Nanobody mutations at a helical surface of RecO

The binder covers a mostly helical surface, with some adjoining loops, on the DNA repair protein RecO from the Parcubacteria group. The target sequence may represent one domain of the protein.

Target: MKSVEGIILKKTPRREADSVFTLYTKEHGLMHLQAKGVRKQTAKLKAGLSVFNWVELFYVPAKYLPIATDFKVKDDFKVVKNDIKRLKLASFLAHVMNRVFEPGLSDPAVWWSVLGYFNDINHPDLAREGMIKLVYSWCYRMLVLNGLKPPHSITGNLKSSTEFKNIVDGLFEYHFGINISKLI

Starting nanobody: QVQLVESGGGLVQAGGSLRLSCAVSGRTFSDYNMGWFRQAPGKEREFVATIYWILDNTLYADSVKGRFTISRDTAKNMVFLQMNSLKIEDTALYYCAVAARTVSLFLTRPSEYDYWGQGTQVTVSS

Computed backbone of the complex, before any changes:
């Protein structure tokens, strides 16, 4: 009866063919749901609930975690899934989201930034140099949305893209323990 | 409260040059794309160029590549469009726009831009 719109970031297998899915959702931010894996339903849910699919997910409340009941795929991001480097960029975003955000805190700006990132890494014209620029621009956006942007006196006086990347690298490592350059 | 004001339009002979300016006021955006669009009479608004605020990341419509250059002055909160080798087909009302909701390398659609100026007319004569 209830539904959310989100991108699947992680799938954690459970015993008895169940899985726990982590999504970043438009309506509720980071969200965990379970799929009860009866064998026929699991096969259909597996096709639609692939990691990095953009879905509308239908669910019911339950004692532990909400139970996924149905889905509609909005985009399966095929260009991403057919390119190891683009998959790395998707996995990087998922890592950041799971480290930085707590479940239940929705923010429309974060949602649009996540969706924009996926649309860009899925764009057939994205070149290797554009991938680096995209990652660092998105990471800067995440700092801003979490109230961690550097002072305007620094960002207003940047002399090079290397200086920008160094600042973002430092802030991500300091605040989140994430080394951007090693993960991408 | 956010205002974008274009200037620098006018009448110019084919082969000439113009420089458009766009001033953004009302607030300072932390990160955003700024773009130029144009609309000729009877046509839909079309993408010209976009630039991401902090990085030197630009994108141009095929029809203007090599002739137009987008640039910015982050301290003054301004964006510019240098238009060289102007053609009669470049005649249009030119709009400045800001996309503030997302960071993207491929913001070519008007629906992706949140704030718009009122436009400045560029007329290219033979």
């Amino acid at each position: 009866m209830k539904s959310v719109e989100g991108i699947i970031l992680k799938k954690t297998p459970r015993r008895e063919a169940d899985s726990v899915f982590t999504l970043y959702t438009k309506e509720h931010g980071l969200m965990h749901l379970q799929a009860k894996g009866v064998r026929k339903q699991t096969a259909k849910l597996k096709a639609g609930l692939s990691v990095f699919n953009w879905v509308e997910l239908f669910y019911v409340p339950a004692k532990y975690l909400p139970i996924a009941t149905d889905f509609k795929v909005k985009d399966d991001f095929k260009v991403v899934k057919n390119d190891i480097k683009r998959l790395k960029l998707a996995s990087f975003l998922a890592h950041v989201m799971n480290r930085v955000f707590e479940p239940g805190l929705s923010d429309p700006a974060v949602w649009w930034s996540v969706l924009g990132y996926f649309n860009d890494i899925n764009h057939p014209d994205l070149a290797r140099e554009g991938m680096i620029k995209l990652v660092y621009s998105w990471c800067y956006r995440m700092l801003v949305l979490n109230g961690l942007k550097p002072p305007h006196s620094i960002t207003g006086n940047l002399k090079s893209s290397t200086e920008f990347k160094n600042i973002v690298d430092g802030l991500f490592e300091y605040h989140f323990g994430i080394n951007i350059s090693k993960l991408i | 409260q956010v205002q974008l004001v274009e200037s620098g339009g006018g009448l110019v002979q084919a082969g000439g040059s113009l420089r458009l300016s766009c001033a953004v006021s009302g607030r300072t955006f932390s990160d955003y794309n700024m773009g130029w669009f144009r609309q000729a009479p009877g046509k839909e608004r079309e993408f010209v160029a976009t630039i991401y605020w902090i990085l030197d990341n630009t994108l141009y419509a095929d029809s203007v590549k090599g002739r137009f250059t987008i640039s910015r002055d982050t301290a003054k909160n301004m964006v510019f469009l240098q238009m060289n080798s102007l053609k009669i087909e470049d005649t249009a009302l030119y709009y400045c726009a800001v996309a503030a909701r997302t960071v993207s390398l491929f913001l070519t659609r008007p629906s992706e831009y949140d704030y718009w100026g009122q436009g400045t007319q560029v007329t290219v004569s033979s």

All structures and outcomes here are computed by a predictive model, and none has been measured. Numbering runs sequentially along each chain, without an antibody numbering scheme. Mutations are always in the binder, and each trial is compared with the reference, the best design so far.

Trial 1. What does F106N do in CDR3, where the phenylalanine lies against target D120, H123, D125 and L126?

Result: A large predicted loss. The model cannot place the binder reliably. A small polar amide probably cannot replace the broad surface of the ring.

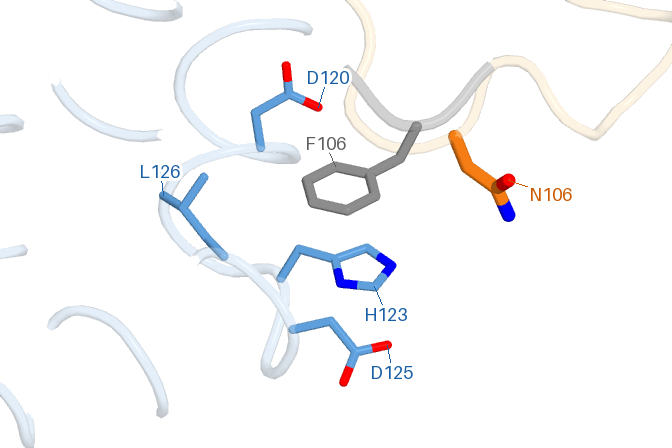
F106N, overlaid on the earlier design's pose near target D120, H123, D125 and L126, with the old side chain gray, the new one orange and target residues blue. Here and below, any dashes link polar atoms that lie close in one sampled model; the text goes by what most predictions agree on, which may be fewer bonds.

Trial 2. CDR3 residue S104 hydrogen bonds to target D120. How does S104T fare?

Result: The mutation is computed to be strongly unfavorable, and the binding pose becomes uncertain. Threonine keeps the hydroxyl, so its extra methyl group may crowd the helix or distort the loop.

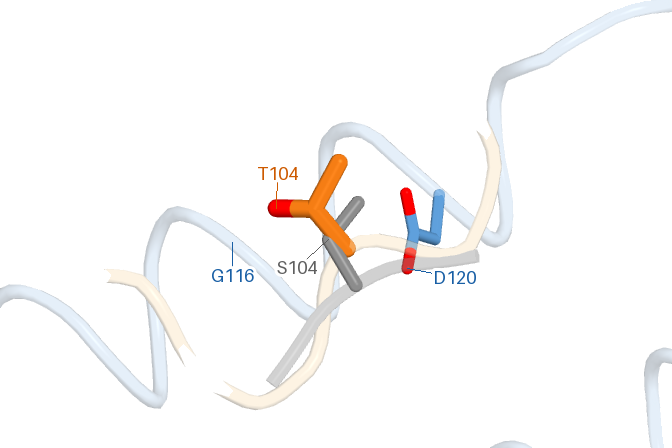
S104T with target G116 and D120.

Trial 3. S30 in CDR1 makes no lasting contact with the target. What follows from S30D?

Result: Predicted affinity increases, and S30D enters the reference. The aspartate forms a salt bridge with target K149, while binder R101 gains contact with target W112. Pairing an idle position with a nearby opposite charge is the likely benefit.

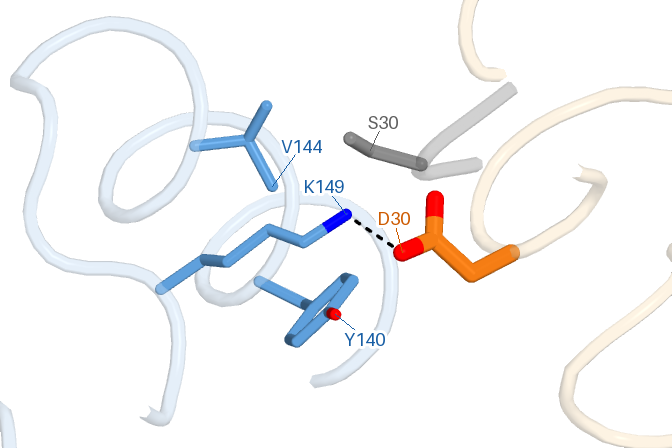
S30D with target Y140, V144 and K149.

Trial 4. What happens when D30Y replaces that salt bridge partner of target K149?

Result: The variant is inferior by the score, so D30 stays. Tyrosine rests against K149 but cannot pair with its charge, which suggests that charge matters more here than bulk.

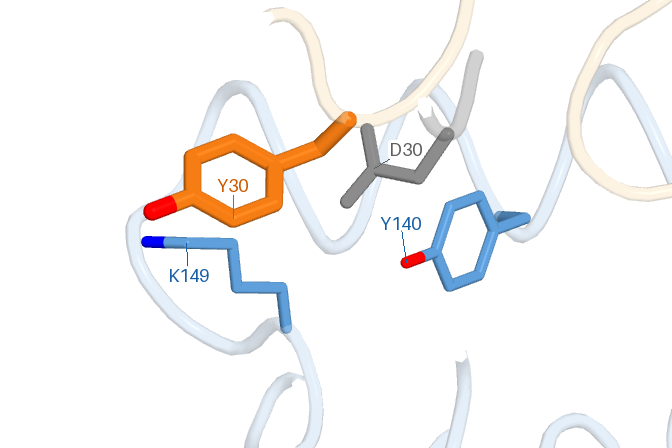
D30Y with target Y140 and K149.

Trial 5. N33 in CDR1 has no consistent target contact, and I54 in CDR2 packs against target Y140 and F164. What is the effect of N33R/I54L?

Result: A predicted gain, and both mutations are carried forward. R33 also makes no regular contact, and L54 touches the same aromatic residues. Binder D30, D56 and F106 gain hydrogen bonds to target Y140, K133 and D120 respectively, while binder S104 loses its bond to D120. The interface seems to settle differently, but this trial cannot credit either mutation alone.

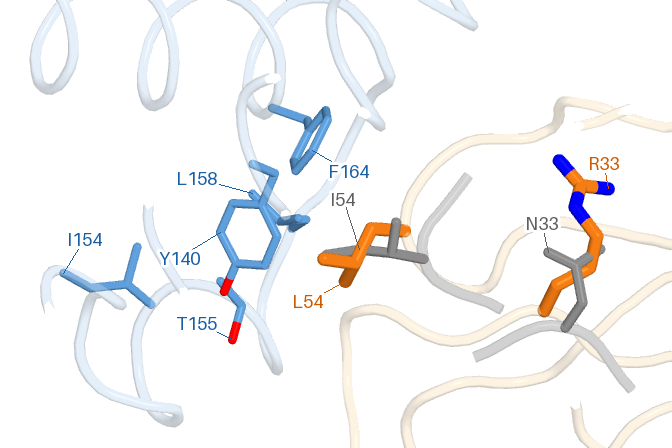
N33R/I54L with target Y140, I154, T155, L158 and F164.

Trial 6. Y52 in CDR2 packs against target S137, while S104 now only grazes target G116, Y117 and D120. How does Y52L/S104Y compare?

Result: Predicted affinity decreases sharply, and the pair is dropped. L52 hardly reaches S137. Y104 lies on target G116 and hydrogen bonds to the backbone of W112 and G116, but binder D56 loses its bond to target K133. New hydrogen bonds evidently do not guarantee a gain, and either mutation could be responsible.

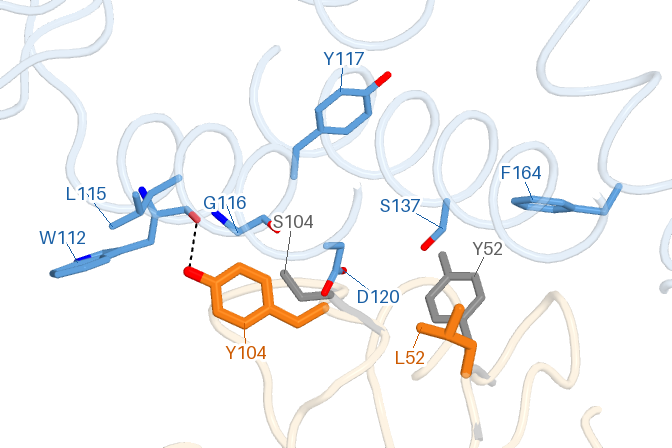
Y52L/S104Y with target W112, G116, Y117, D120, S137 and F164.

Trial 7. N57 in CDR2 sits against target K133. What does N57S change?

Result: The variant is superior by the score and becomes the reference. Serine still touches K133, and neighboring binder D56 now forms a salt bridge with that lysine. The shorter side chain may leave room for the charges to meet.

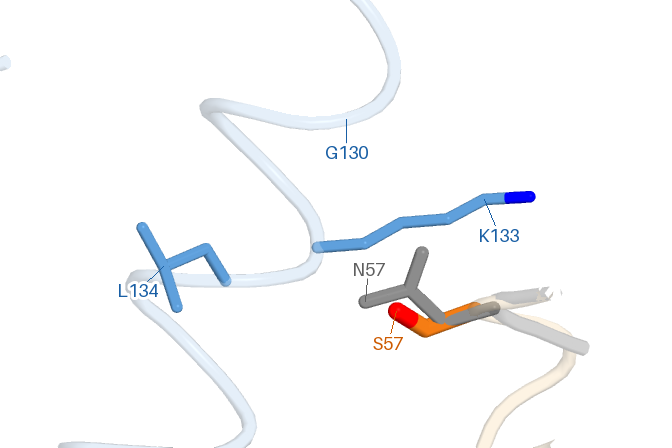
N57S with target G130, K133 and L134.

Trial 8. D31 in CDR1 contacts target Y140 and V144 and forms a salt bridge with R141. D56 in CDR2 bonds to target K133 and S161. What comes of D31E/D56E?

Result: The pair is predicted to be harmful and is not kept. E31 switches its salt bridge to target K149, E56 barely reaches K133, and binder R101 loses its backbone hydrogen bond to target R141. The charges are unchanged, so the added length probably misplaces one or both carboxylates.

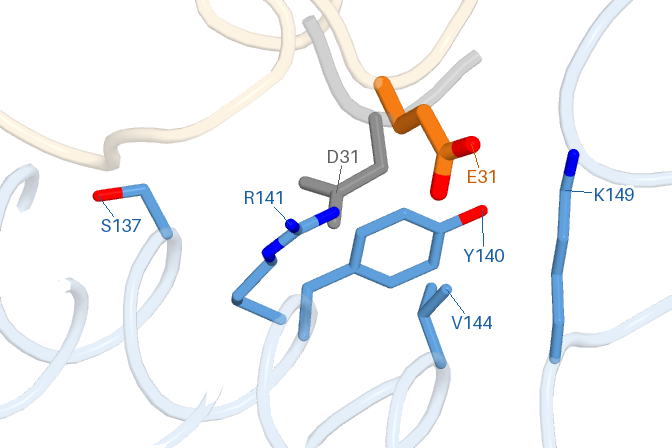
D31E with target S137, Y140, R141, V144 and K149.

Trial 9. L54 now nestles among target Y140, T155, L158 and F164. How does the reversal L54I fare?

Result: A predicted loss, so leucine remains. Isoleucine touches the same residues, but binder D31 loses packing against target R141, and binder Y52 against target F164. Branching nearer the backbone may shift the neighbors. This suggests that leucine contributed to the gain in trial 5.

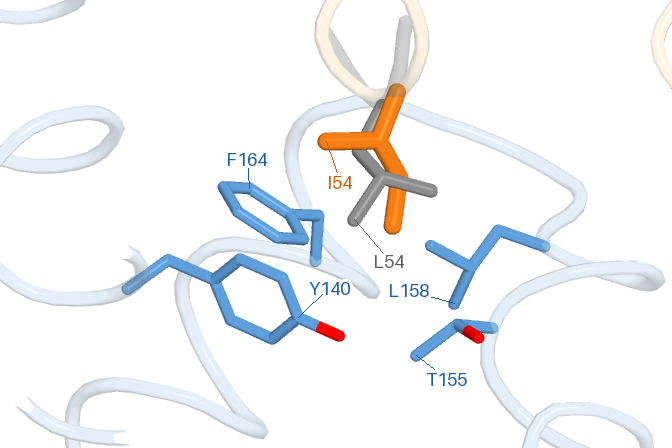
L54I with target Y140, T155, L158 and F164.

Trial 10. S57 touches target K133, and L105 in CDR3 makes a backbone hydrogen bond to target D120. What does S57Y/L105K do?

Result: The pair is computed to be highly unfavorable and is discarded. No dependable pose emerges. Tyrosine might crowd K133, or lysine might be poorly suited to the leucine's surroundings, but the effects cannot be separated.

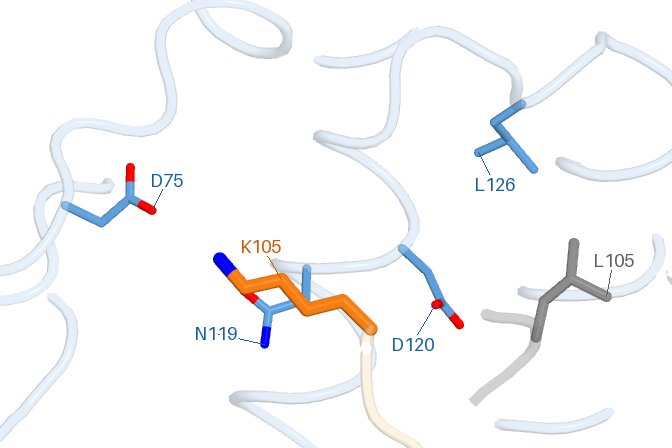
L105K, overlaid on the earlier design's pose, with target D75, N119, D120 and L126.

Trial 11. In the current reference, Y52 contacts target S137 and F164. What does Y52L do alone?

Result: Predicted affinity decreases steeply, and Y52 is retained. Leucine only brushes S137 and loses F164, while binder D31 slips away from target R141 and V144. The ring probably fills a space that also steadies CDR1. This mutation could by itself account for the loss in trial 6.

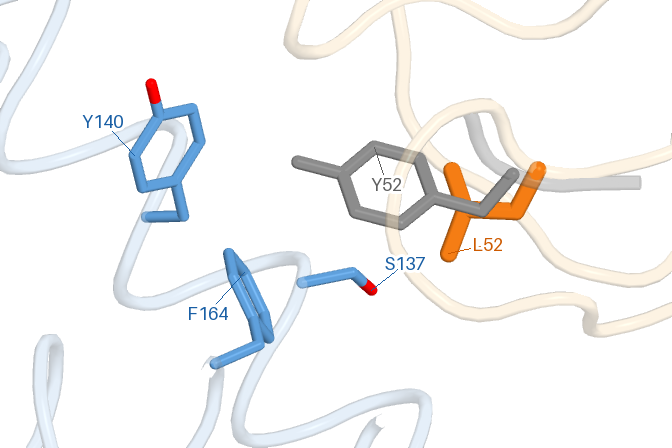
Y52L with target S137, Y140 and F164.

Trial 12. T102 in CDR3 makes only glancing contact with target W112 and R141. What follows from T102I?

Result: The mutation is predicted to be harmless but no improvement, so the reference stands. Isoleucine just skims target G116 and R141. Binder R33 gains a hydrogen bond to target S137 but approaches the like charge of R141. Position 102 seems to contribute little directly.

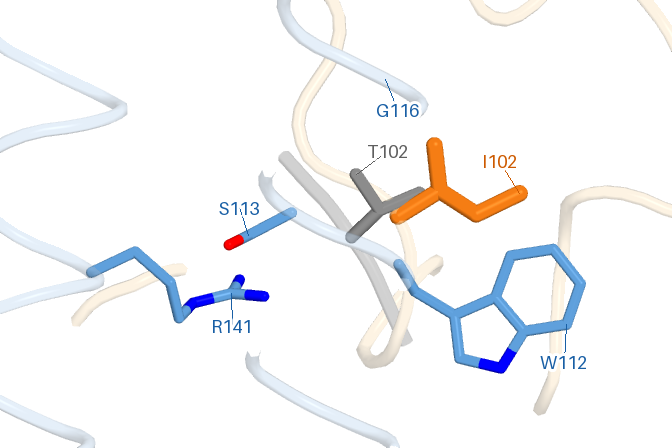
T102I with target W112, S113, G116 and R141.

Trial 13. L54 lies against target Y140, T155, L158 and F164, and L55 against target K133, S161 and F164. How does L54I/L55G compare?

Result: It is inferior by the score and is set aside. I54 keeps the same partners, G55 retains only a faint touch on F164, and binder D56 and F106 lose backbone hydrogen bonds. Removing the leucine may cost packing, but L54I alone already gives a predicted loss, so the share of L55G is unclear.

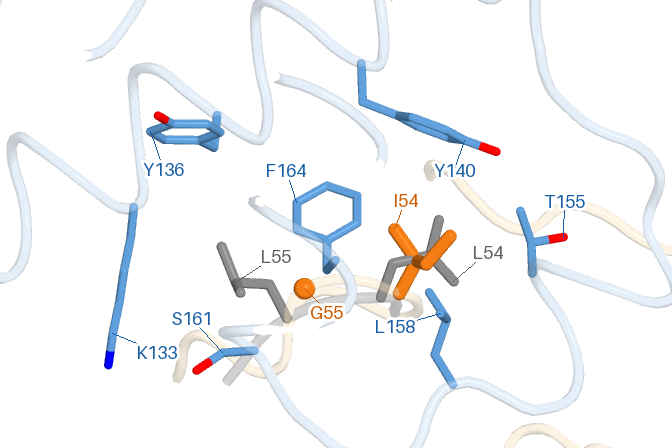
L54I/L55G with target K133, Y136, Y140, T155, L158, S161 and F164.

Trial 14. F106 covers target D120, H123, D125 and L126 and has a backbone hydrogen bond to D120. What is the effect of F106G?

Result: A large predicted loss, leaving the reference unchanged. Glycine keeps only a marginal contact with D120. As with asparagine, the missing ring is the likely cause, and extra loop flexibility may add to it.

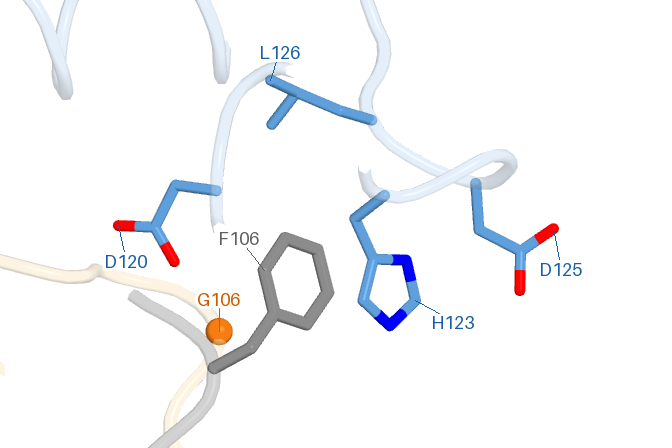
F106G with target D120, H123, D125 and L126.

Trial 15. What does F106Y do at the same patch of the target?

Result: Predicted affinity is about the same, and F106 stays. Tyrosine keeps the backbone bond to target D120 and packs against D120 and H123, though no longer D125 or L126. Across the variants here, an aromatic ring appears to be the shared requirement.

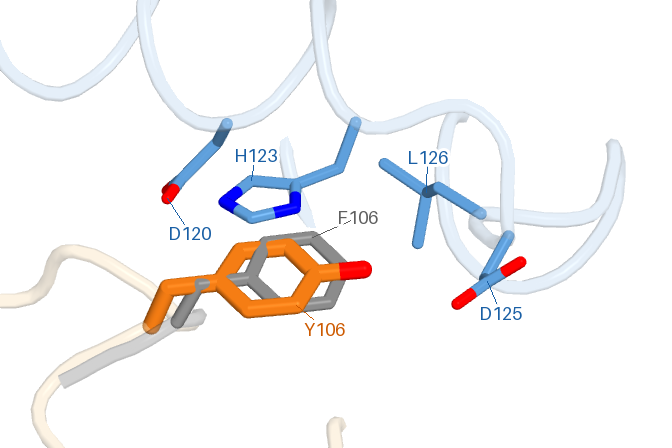
F106Y with target D120, H123, D125 and L126.

The best design overall is the reference from trial 7, carrying S30D/N33R/I54L/N57S. It is far superior to the start by the score, and its interface is modelled with confidence.

Final nanobody: QVQLVESGGGLVQAGGSLRLSCAVSGRTFDDYRMGWFRQAPGKEREFVATIYWLLDSTLYADSVKGRFTISRDTAKNMVFLQMNSLKIEDTALYYCAVAARTVSLFLTRPSEYDYWGQGTQVTVSS

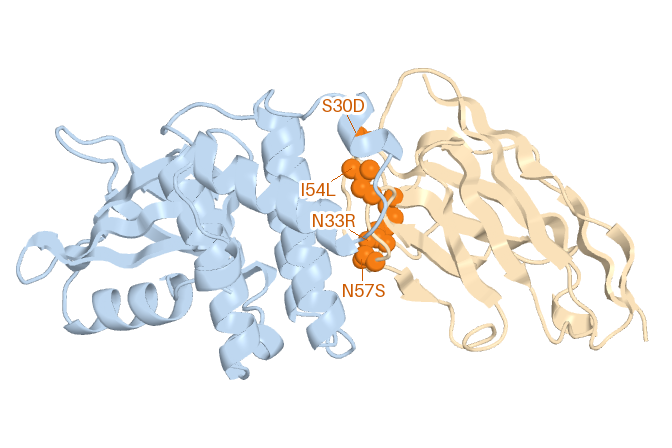
The final complex, with the target pale blue, the binder pale orange and side chains that differ from the start as orange spheres.

On this target, the predictions favor an aromatic ring at binder position 106, against target D120 and H123, and tyrosine at 52, against target S137 and F164. They prefer leucine to isoleucine at 54, beside target Y140 and F164, with L55 extending that packing. Backbone hydrogen bonds from CDR3 to target D120 and R141 further anchor the modelled interface.

The predictions also favor aspartates at binder positions 30, 31 and 56, facing target K149, R141 and K133 respectively, and a small serine at 57. Position 102 tolerates isoleucine, while the value of R33 is unresolved. They argue against removing the ring at 52 or 106, replacing the charge at 30, lengthening the aspartates at 31 and 56 together, or enlarging S104 even to threonine.